# An antibody Fv against an acidic site on a DUF1642 protein

A patch crowded with carboxylates is awkward to bind, because each one that is buried gives up water and needs polar partners in return. This site on a Lactobacillus DUF1642 domain-containing protein poses that problem, with aspartates and glutamates set among hydrophobic side chains.

Target: MEIIDKTKEEWKPGDVLKKGTSFALVVEGLDSCFFLMNITPNDTGTFSLNEGNHWGVDDNLKYLKDFHNDWHKVNAKLVIE

Starting Fv: VH: EVQLQQSGAELVKPGASVKLSCTASGFTSPVGLTHWVKQRPEQGLEWIGRIIKLENNIKYDPKFQGKATITADTSSNTAYLQLSSLTSEDTAVYYCARFARYDYWGQGTTLTVSS VL: DIVLTQSQKFMSTSVGDRVSVTCKASQNVGSALAWYQQKPGQSPKALIYSASTRHSGVPDRFTGSGSGTDFTLTISNVQSEDLAEYFCQQSYDYPETFGGGTKLEIK

Predicted complex (target, then binder):
Amino acid sequence: MEIIDKTKEEWKPGDVLKKGTSFALVVEGLDSCFFLMNITPNDTGTFSLNEGNHWGVDDNLKYLKDFHNDWHKVNAKLVIE
Amino acid sequence: EVQLQQSGAELVKPGASVKLSCTASGFTSPVGLTHWVKQRPEQGLEWIGRIIKLENNIKYDPKFQGKATITADTSSNTAYLQLSSLTSEDTAVYYCARFARYDYWGQGTTLTVSS
Amino acid sequence: DIVLTQSQKFMSTSVGDRVSVTCKASQNVGSALAWYQQKPGQSPKALIYSASTRHSGVPDRFTGSGSGTDFTLTISNVQSEDLAEYFCQQSYDYPETFGGGTKLEIK
């Protein structure tokens, strides 16, 4: 039996993360810092993106992950119908 | 044009405190990531710490815990380095640098601690 | 702390030559290594980040390479204005640390 522990996966820009019903996108942004940008869909099925709508920022992505260890990577798809 | 202007040279006595400043012009950033670096002749460069102003997230090298205090002021686009209980070991040039990749450096502030 | 060792403290070269400055990390830092240039009497200037990516405005003759623990800054077609001290720096883990520096002299 092969055991895969995804809690040890490193994060990178473009990764989608989930915590409960909330979703975040890992981005590199201002000051070359990393952000967890809120991409949680709203009641209309659209993203609520606005300035300052993020869950954390750090210049070191490893430490951003450590402080938000209740988030985990998911496989996400954009579906255009 | 982006510039980091640091405060002028300081000559202080042992045991005193000093507060150095680093003011950015030519850009504004709500993130406000600023590093502080110490340079002594023959000792090279030492990272003191950095502040991410947006969330008041401050990291220090353990060697500088208790020695250094990093703060920032959003309204003046200025970061500060306060050094306490000064000794001759604190005699150095202190640099500020902005952004995670150290894109911009101040001109340096010379601190001399002398009896 | 991650120690960065630049084994050559001094290097001497001539205009037009190729030189390589090395940096060895005490543990794996992936690609989280940068290079800086400091000319006499000046502040450091960023040259390379992420091991091999040049900062904007840095001439093509400056090339970074390596990953993990062994890194190299190569200066091709050395110019007289390249007289400086060169430092590596890691941002993989806190505290961030710098190499001891390599002074490049131009004959």

Nothing here is measured in the lab: the structures and the effect of every change are computed. Numbering runs sequentially along each chain rather than by an antibody scheme. Binder residues are marked HC (heavy chain) or LC (light chain), and each step is compared with the parent, the best design so far.

## The CDR-H2 and CDR-L3 flanks

Compared with the parent, the binder carrying HC Ile52 to Val shows essentially no change in predicted affinity. In CDR-H2, isoleucine rests against target Asp58, while valine only grazes target Val57 and Asp59. That packing seems dispensable, but a tie leaves the parent in place.

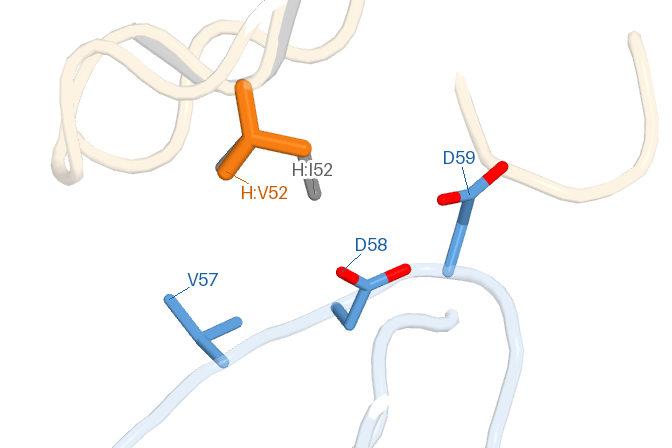
HC Ile52 to Val, with the old side chain gray, the new one orange, and target Val57, Asp58 and Asp59 blue. Here and below, any dashes link polar atoms that lie close in one sampled model; the text goes by what most predictions agree on, which may be fewer bonds.

Combining HC Glu55 to Lys, LC Tyr92 to Asp and LC Asp93 to Asn is predicted to reduce affinity. The salt bridge to target Lys62 moves from LC 93 to LC 92. Hydrogen bonds to target His54 and Tyr63 disappear, although HC Asn57 gains one to the backbone of target Val57. No single substitution can be blamed.

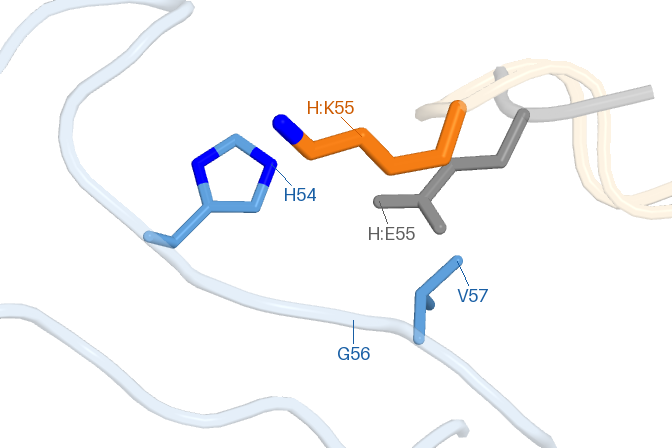
HC Glu55 to Lys beside target His54 and Val57.

Together, HC Leu33 to Tyr, LC Tyr92 to Trp and LC Asp93 to Ile probably impair binding severely. The variant cannot be placed reliably, so its contacts are unknown. In the parent, the CDR-H1 leucine nestles among target Asp31, Cys33 and Asp59, where a ring might not fit, but this step does not isolate it.

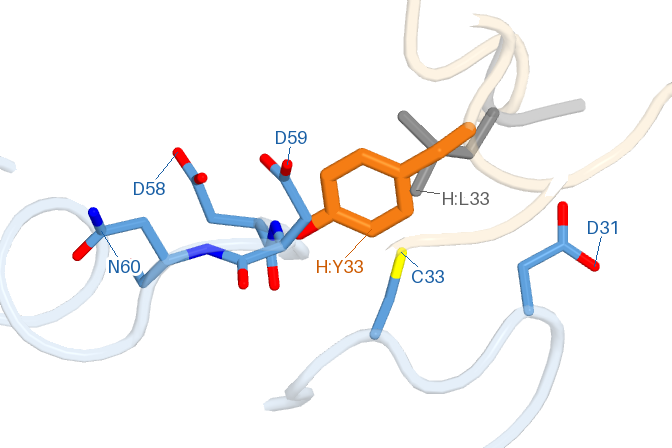
HC Leu33 to Tyr, overlaid on the parent's pose, with target Asp31, Cys33 and Asp59.

With LC Asp93 to Ser, binding is expected to stay about level. The CDR-L3 aspartate forms a salt bridge to Lys62 and a hydrogen bond to Tyr63 on the target's helix. Serine gives up both, so they apparently contribute little net binding. The parent keeps aspartate.

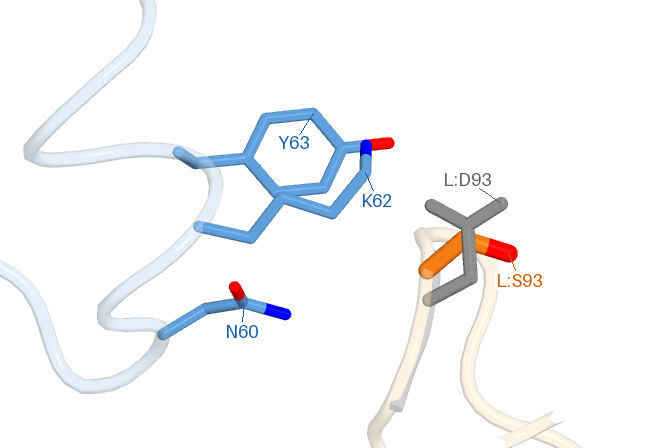
LC Asp93 to Ser near target Asn60, Lys62 and Tyr63.

For HC Leu54 to Phe, predicted binding holds steady. Leucine hardly reaches target His54 and Val57, whereas the ring lies against His54. This added CDR-H2 contact brings no evident benefit and is not kept.

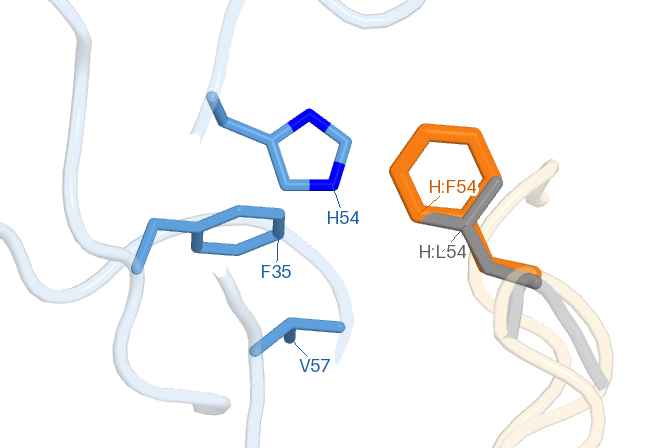
HC Leu54 to Phe with target Phe35, His54 and Val57.

## Around the acidic side chains

Modelled binding of the HC Arg101 to Ser variant trails the parent's by a wide margin. The CDR-H3 arginine pairs with target Glu28 and leans on Ser32, and with serine no convincing complex emerges. Losing the charge pair is a tempting explanation, though one substitution cannot establish it.

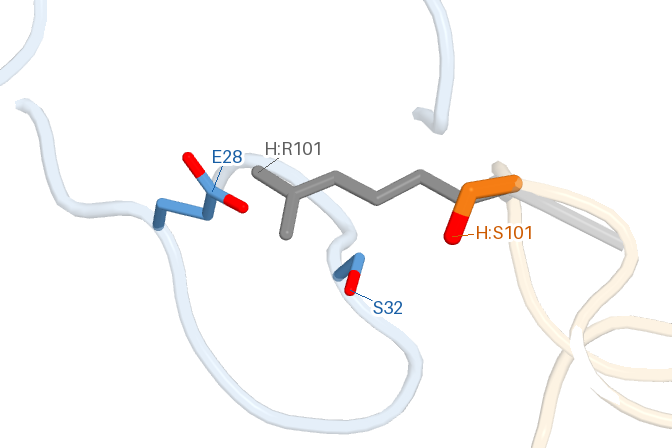
HC Arg101 to Ser, overlaid on the parent's pose, with target Glu28 and Ser32.

Relative to the parent, HC Ile52 to Lys shows a large loss of predicted affinity. Lysine might seem a natural partner for target Asp58, yet the variant finds no dependable binding mode. Since valine is tolerated, the position may prefer a compact, branched hydrophobe.

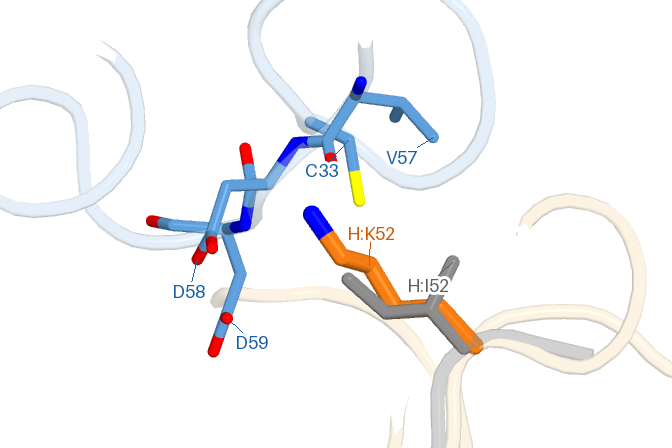
HC Ile52 to Lys, overlaid on the parent's pose, with target Val57, Asp58 and Asp59.

The set of HC Leu33 to Arg, HC Leu54 to Phe and LC Ser91 to Arg is predicted to reduce affinity sharply, leaving the docking uncertain. The phenylalanine alone is neutral, so suspicion falls on the arginines. They may be too long for the spaces beside target Asp31 and Asn60, however complementary their charge.

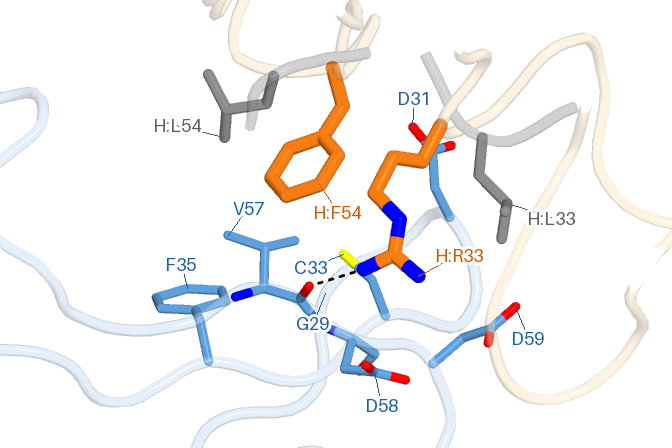
HC Leu33 to Arg and HC Leu54 to Phe with target Asp31, Cys33, Val57 and Asp59.

Changing HC Leu33 to Glu, HC Asn57 to Pro and HC Phe99 to Tyr probably weakens binding greatly. No trustworthy structure results. Glutamate could repel target Asp31 and Asp59, proline could distort CDR-H2, and the added hydroxyl could disturb the ring's packing against Asp31.

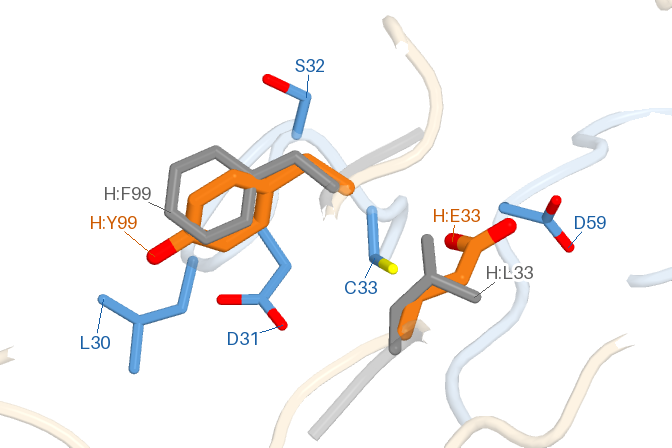
HC Leu33 to Glu and HC Phe99 to Tyr, overlaid on the parent's pose, with target Asp31, Cys33 and Asp59.

With HC His35 to Tyr, LC Ser91 to Leu and LC Asp93 to Glu, binding is expected to increase, and this variant becomes the parent. Tyrosine reaches from CDR-H1 to hydrogen bond with target Asp59, which histidine only brushes. Leucine preserves the backbone hydrogen bond to target Asn60, while glutamate largely lets go of target Lys62 and Tyr63. Nearby, LC Tyr94 shifts its packing from target Asn60 to Asp59 and gains a backbone hydrogen bond to Tyr63. The new bond to Asp59 is a plausible cause, but the substitutions are not tested separately.

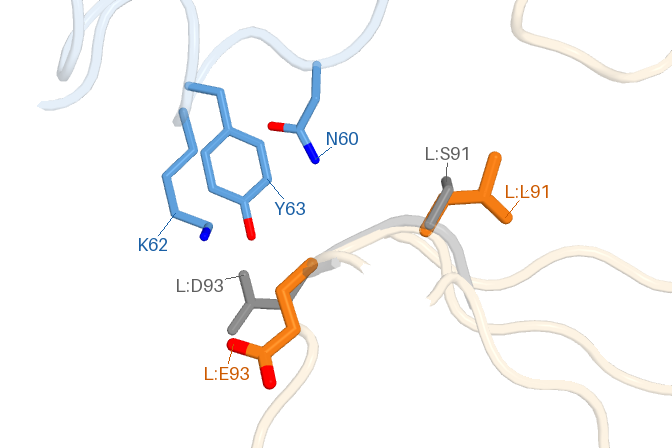
LC Asp93 to Glu and LC Ser91 to Leu beside target Asn60, Lys62 and Tyr63.

## The loops facing target Asp31 and Asn60

Against this new parent, HC Ala100 to Tyr shows a large loss of computed affinity. Alanine makes a main-chain hydrogen bond with the backbone of target Asp31 and touches Ser32 and Asp59. Tyrosine retains only the Ser32 contact. Target Asp31 also loses its salt bridge with HC Arg98 and its packing with HC Phe99, and new contacts from CDR-H1 and CDR-H2 do not compensate. The ring seems to pry CDR-H3 away.

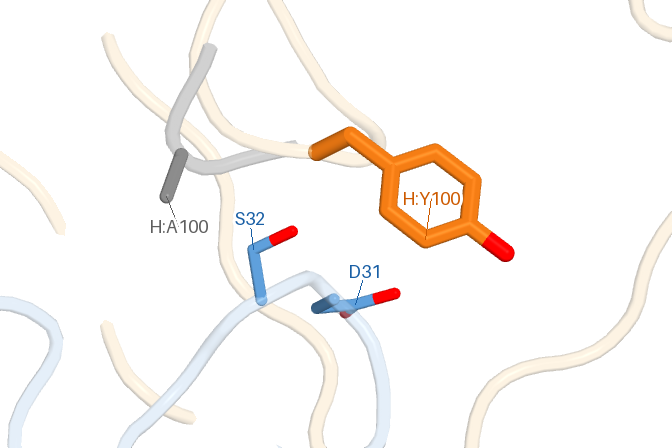
HC Ala100 to Tyr, with the parent overlaid on the new pose, beside target Asp31 and Ser32.

HC Ala100 to Val is predicted to cut affinity steeply, with no well-defined complex. Even a modest branched side chain appears too much where the two backbones approach so closely.

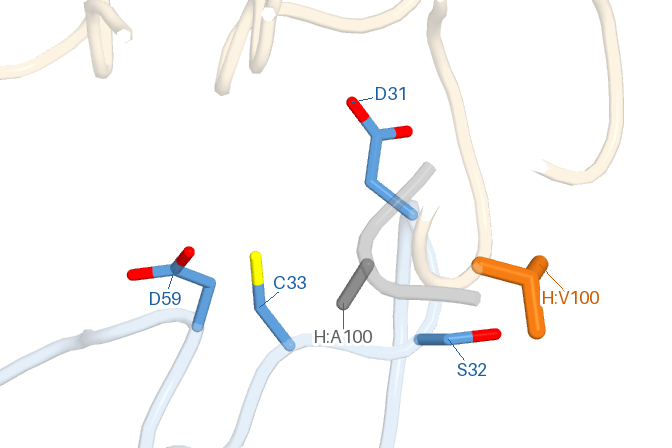
HC Ala100 to Val, overlaid on the parent's pose, with target Asp31, Ser32 and Asp59.

Making HC Ser29 to Gly, HC Leu33 to Phe and LC Leu91 to Ile probably impairs binding badly. The geometry is unresolved, but glycine removes the hydroxyl available to target Asp31, and phenylalanine may crowd the same loop. Every replacement of HC Leu33 fares poorly, though always alongside other changes.

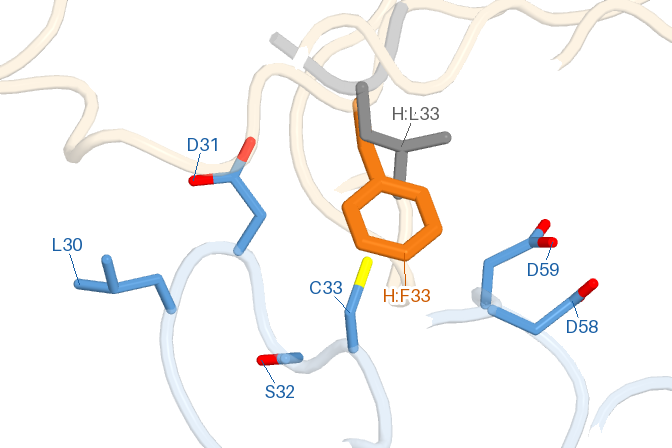
HC Leu33 to Phe, overlaid on the parent's pose, with target Asp31, Cys33 and Asp59.

After HC Val31 to Asn, HC Gly32 to Lys and HC Arg50 to His, binding is expected to fall far below the parent's. No reliable arrangement is found. The step risks both valine's hydrophobic contact with target Leu30 and Phe35 and arginine's salt bridges to target Asp58 and Asp59, which a shorter, mostly neutral histidine is unlikely to replace.

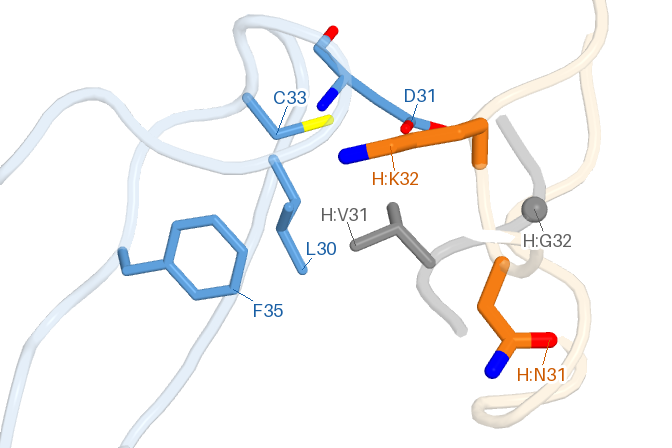
HC Val31 to Asn and HC Gly32 to Lys, overlaid on the parent's pose, with target Leu30, Asp31 and Phe35.

For LC Tyr92 to Pro, predicted binding deteriorates drastically, and the Fv has no clear placement. Tyrosine lies against target Lys62, and its backbone hydrogen bonds to Asn60 and Lys62. Proline, rigid and lacking an amide hydrogen, may bend CDR-L3 out of that arrangement.

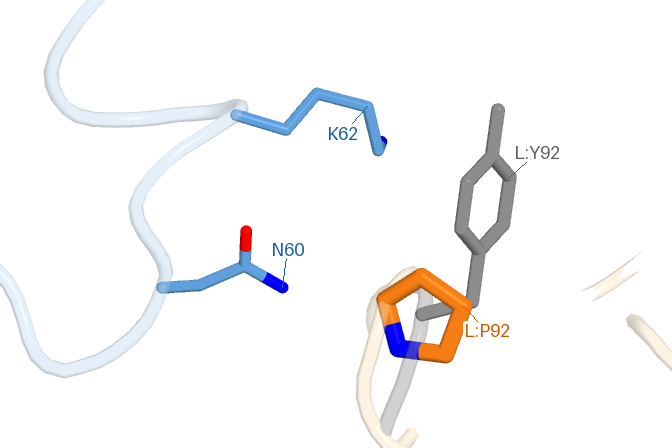
LC Tyr92 to Pro, overlaid on the parent's pose, with target Asn60 and Lys62.

## Where CDR-H3 and CDR-L3 meet the carboxylates

Modelled binding of the HC Arg98 to Val variant falls far short of the parent's, without a credible complex. Valine cannot reproduce arginine's salt bridge to target Asp31, which may leave that enclosed carboxylate without a countercharge.

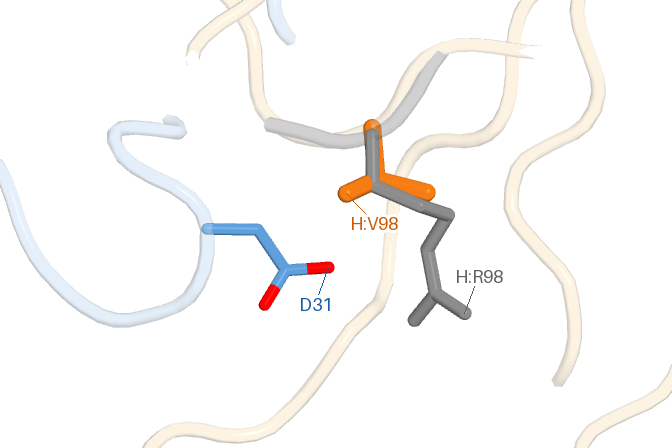
HC Arg98 to Val, overlaid on the parent's pose, with target Asp31.

Compared with the parent, HC Arg101 to Asn shows about the same predicted affinity and is not adopted. The salt bridge to target Glu28 goes, contact with Ser32 becomes marginal, and LC Tyr94 stops packing against target Asp59. The charge pair therefore looks dispensable, at least in this parent. The contacts do not explain why serine fares so much worse in the earlier one.

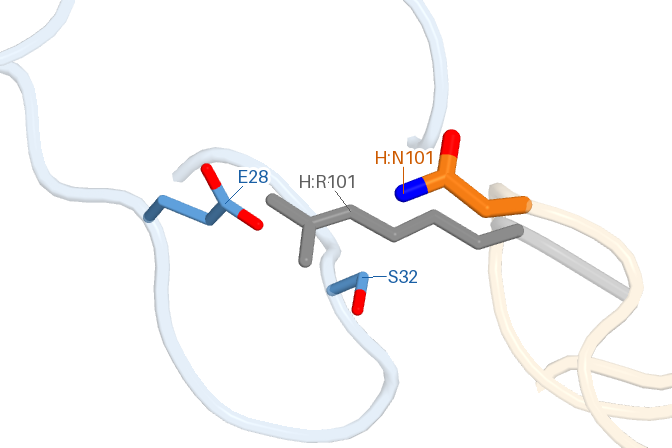
HC Arg101 to Asn near target Glu28 and Ser32.

LC Tyr94 to Arg is predicted to enhance affinity and is carried forward. Tyrosine's hydrogen bonds to target Asp58 and Asp59 become salt bridges, while the packing and backbone hydrogen bond with target Tyr63 persist. HC Val31 also gains contact with target Cys33. Arginine likely suits this spot because it adds charge where a long side chain already reaches the carboxylates.

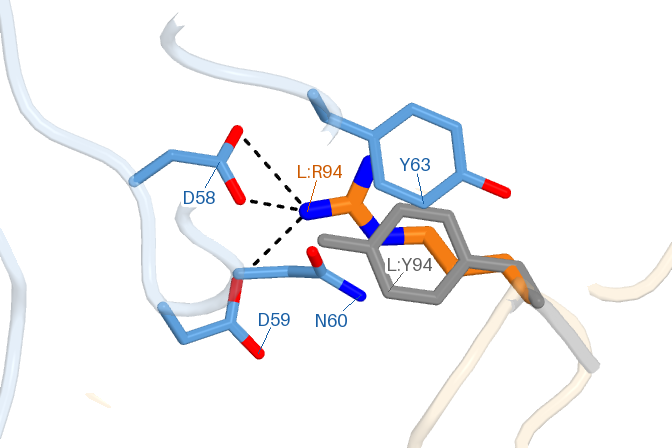
LC Tyr94 to Arg with target Asp58, Asp59 and Tyr63.

## The interface as a whole

The best design carries HC His35 to Tyr, LC Ser91 to Leu, LC Asp93 to Glu and LC Tyr94 to Arg. Its predicted binding is far better than that of the starting Fv, with moderate confidence in the modelled interface.

Final Fv: VH: EVQLQQSGAELVKPGASVKLSCTASGFTSPVGLTYWVKQRPEQGLEWIGRIIKLENNIKYDPKFQGKATITADTSSNTAYLQLSSLTSEDTAVYYCARFARYDYWGQGTTLTVSS VL: DIVLTQSQKFMSTSVGDRVSVTCKASQNVGSALAWYQQKPGQSPKALIYSASTRHSGVPDRFTGSGSGTDFTLTISNVQSEDLAEYFCQQLYERPETFGGGTKLEIK

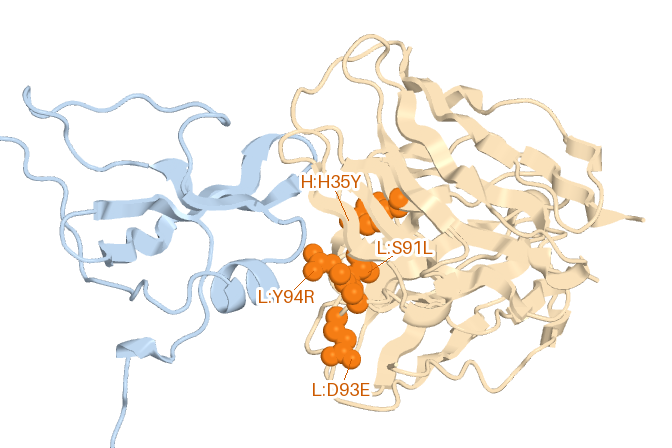
The final complex, with the target pale blue, the binder pale orange and side chains that differ from the start as orange spheres.

The predictions favor well-placed partners for the target's aspartates. Target Asp31 takes a salt bridge from HC Arg98 and hydrogen bonds from CDR-H1 and the backbone of HC Ala100. Target Asp58 and Asp59 take arginines at HC 50 and LC 94, with HC Tyr35 offering a hydroxyl to Asp59.

Around these, they favor a close fit: alanine at HC 100, a compact hydrophobe at HC 52, and a CDR-L3 backbone able to hydrogen bond with target Asn60 and Lys62. Keeping HC Val31 and HC Leu33 looks prudent, though that evidence comes only from combined substitutions. HC 54 and LC 93 are more forgiving, and HC 101 gives mixed results.

They disfavor bulk at HC 100, proline at LC 92 and loss of HC Arg98. They also caution against adding positive charge merely because the surface is acidic: lysine at HC 52 and arginine at LC 94 both replace neighbors of target Asp58, with opposite predicted effects.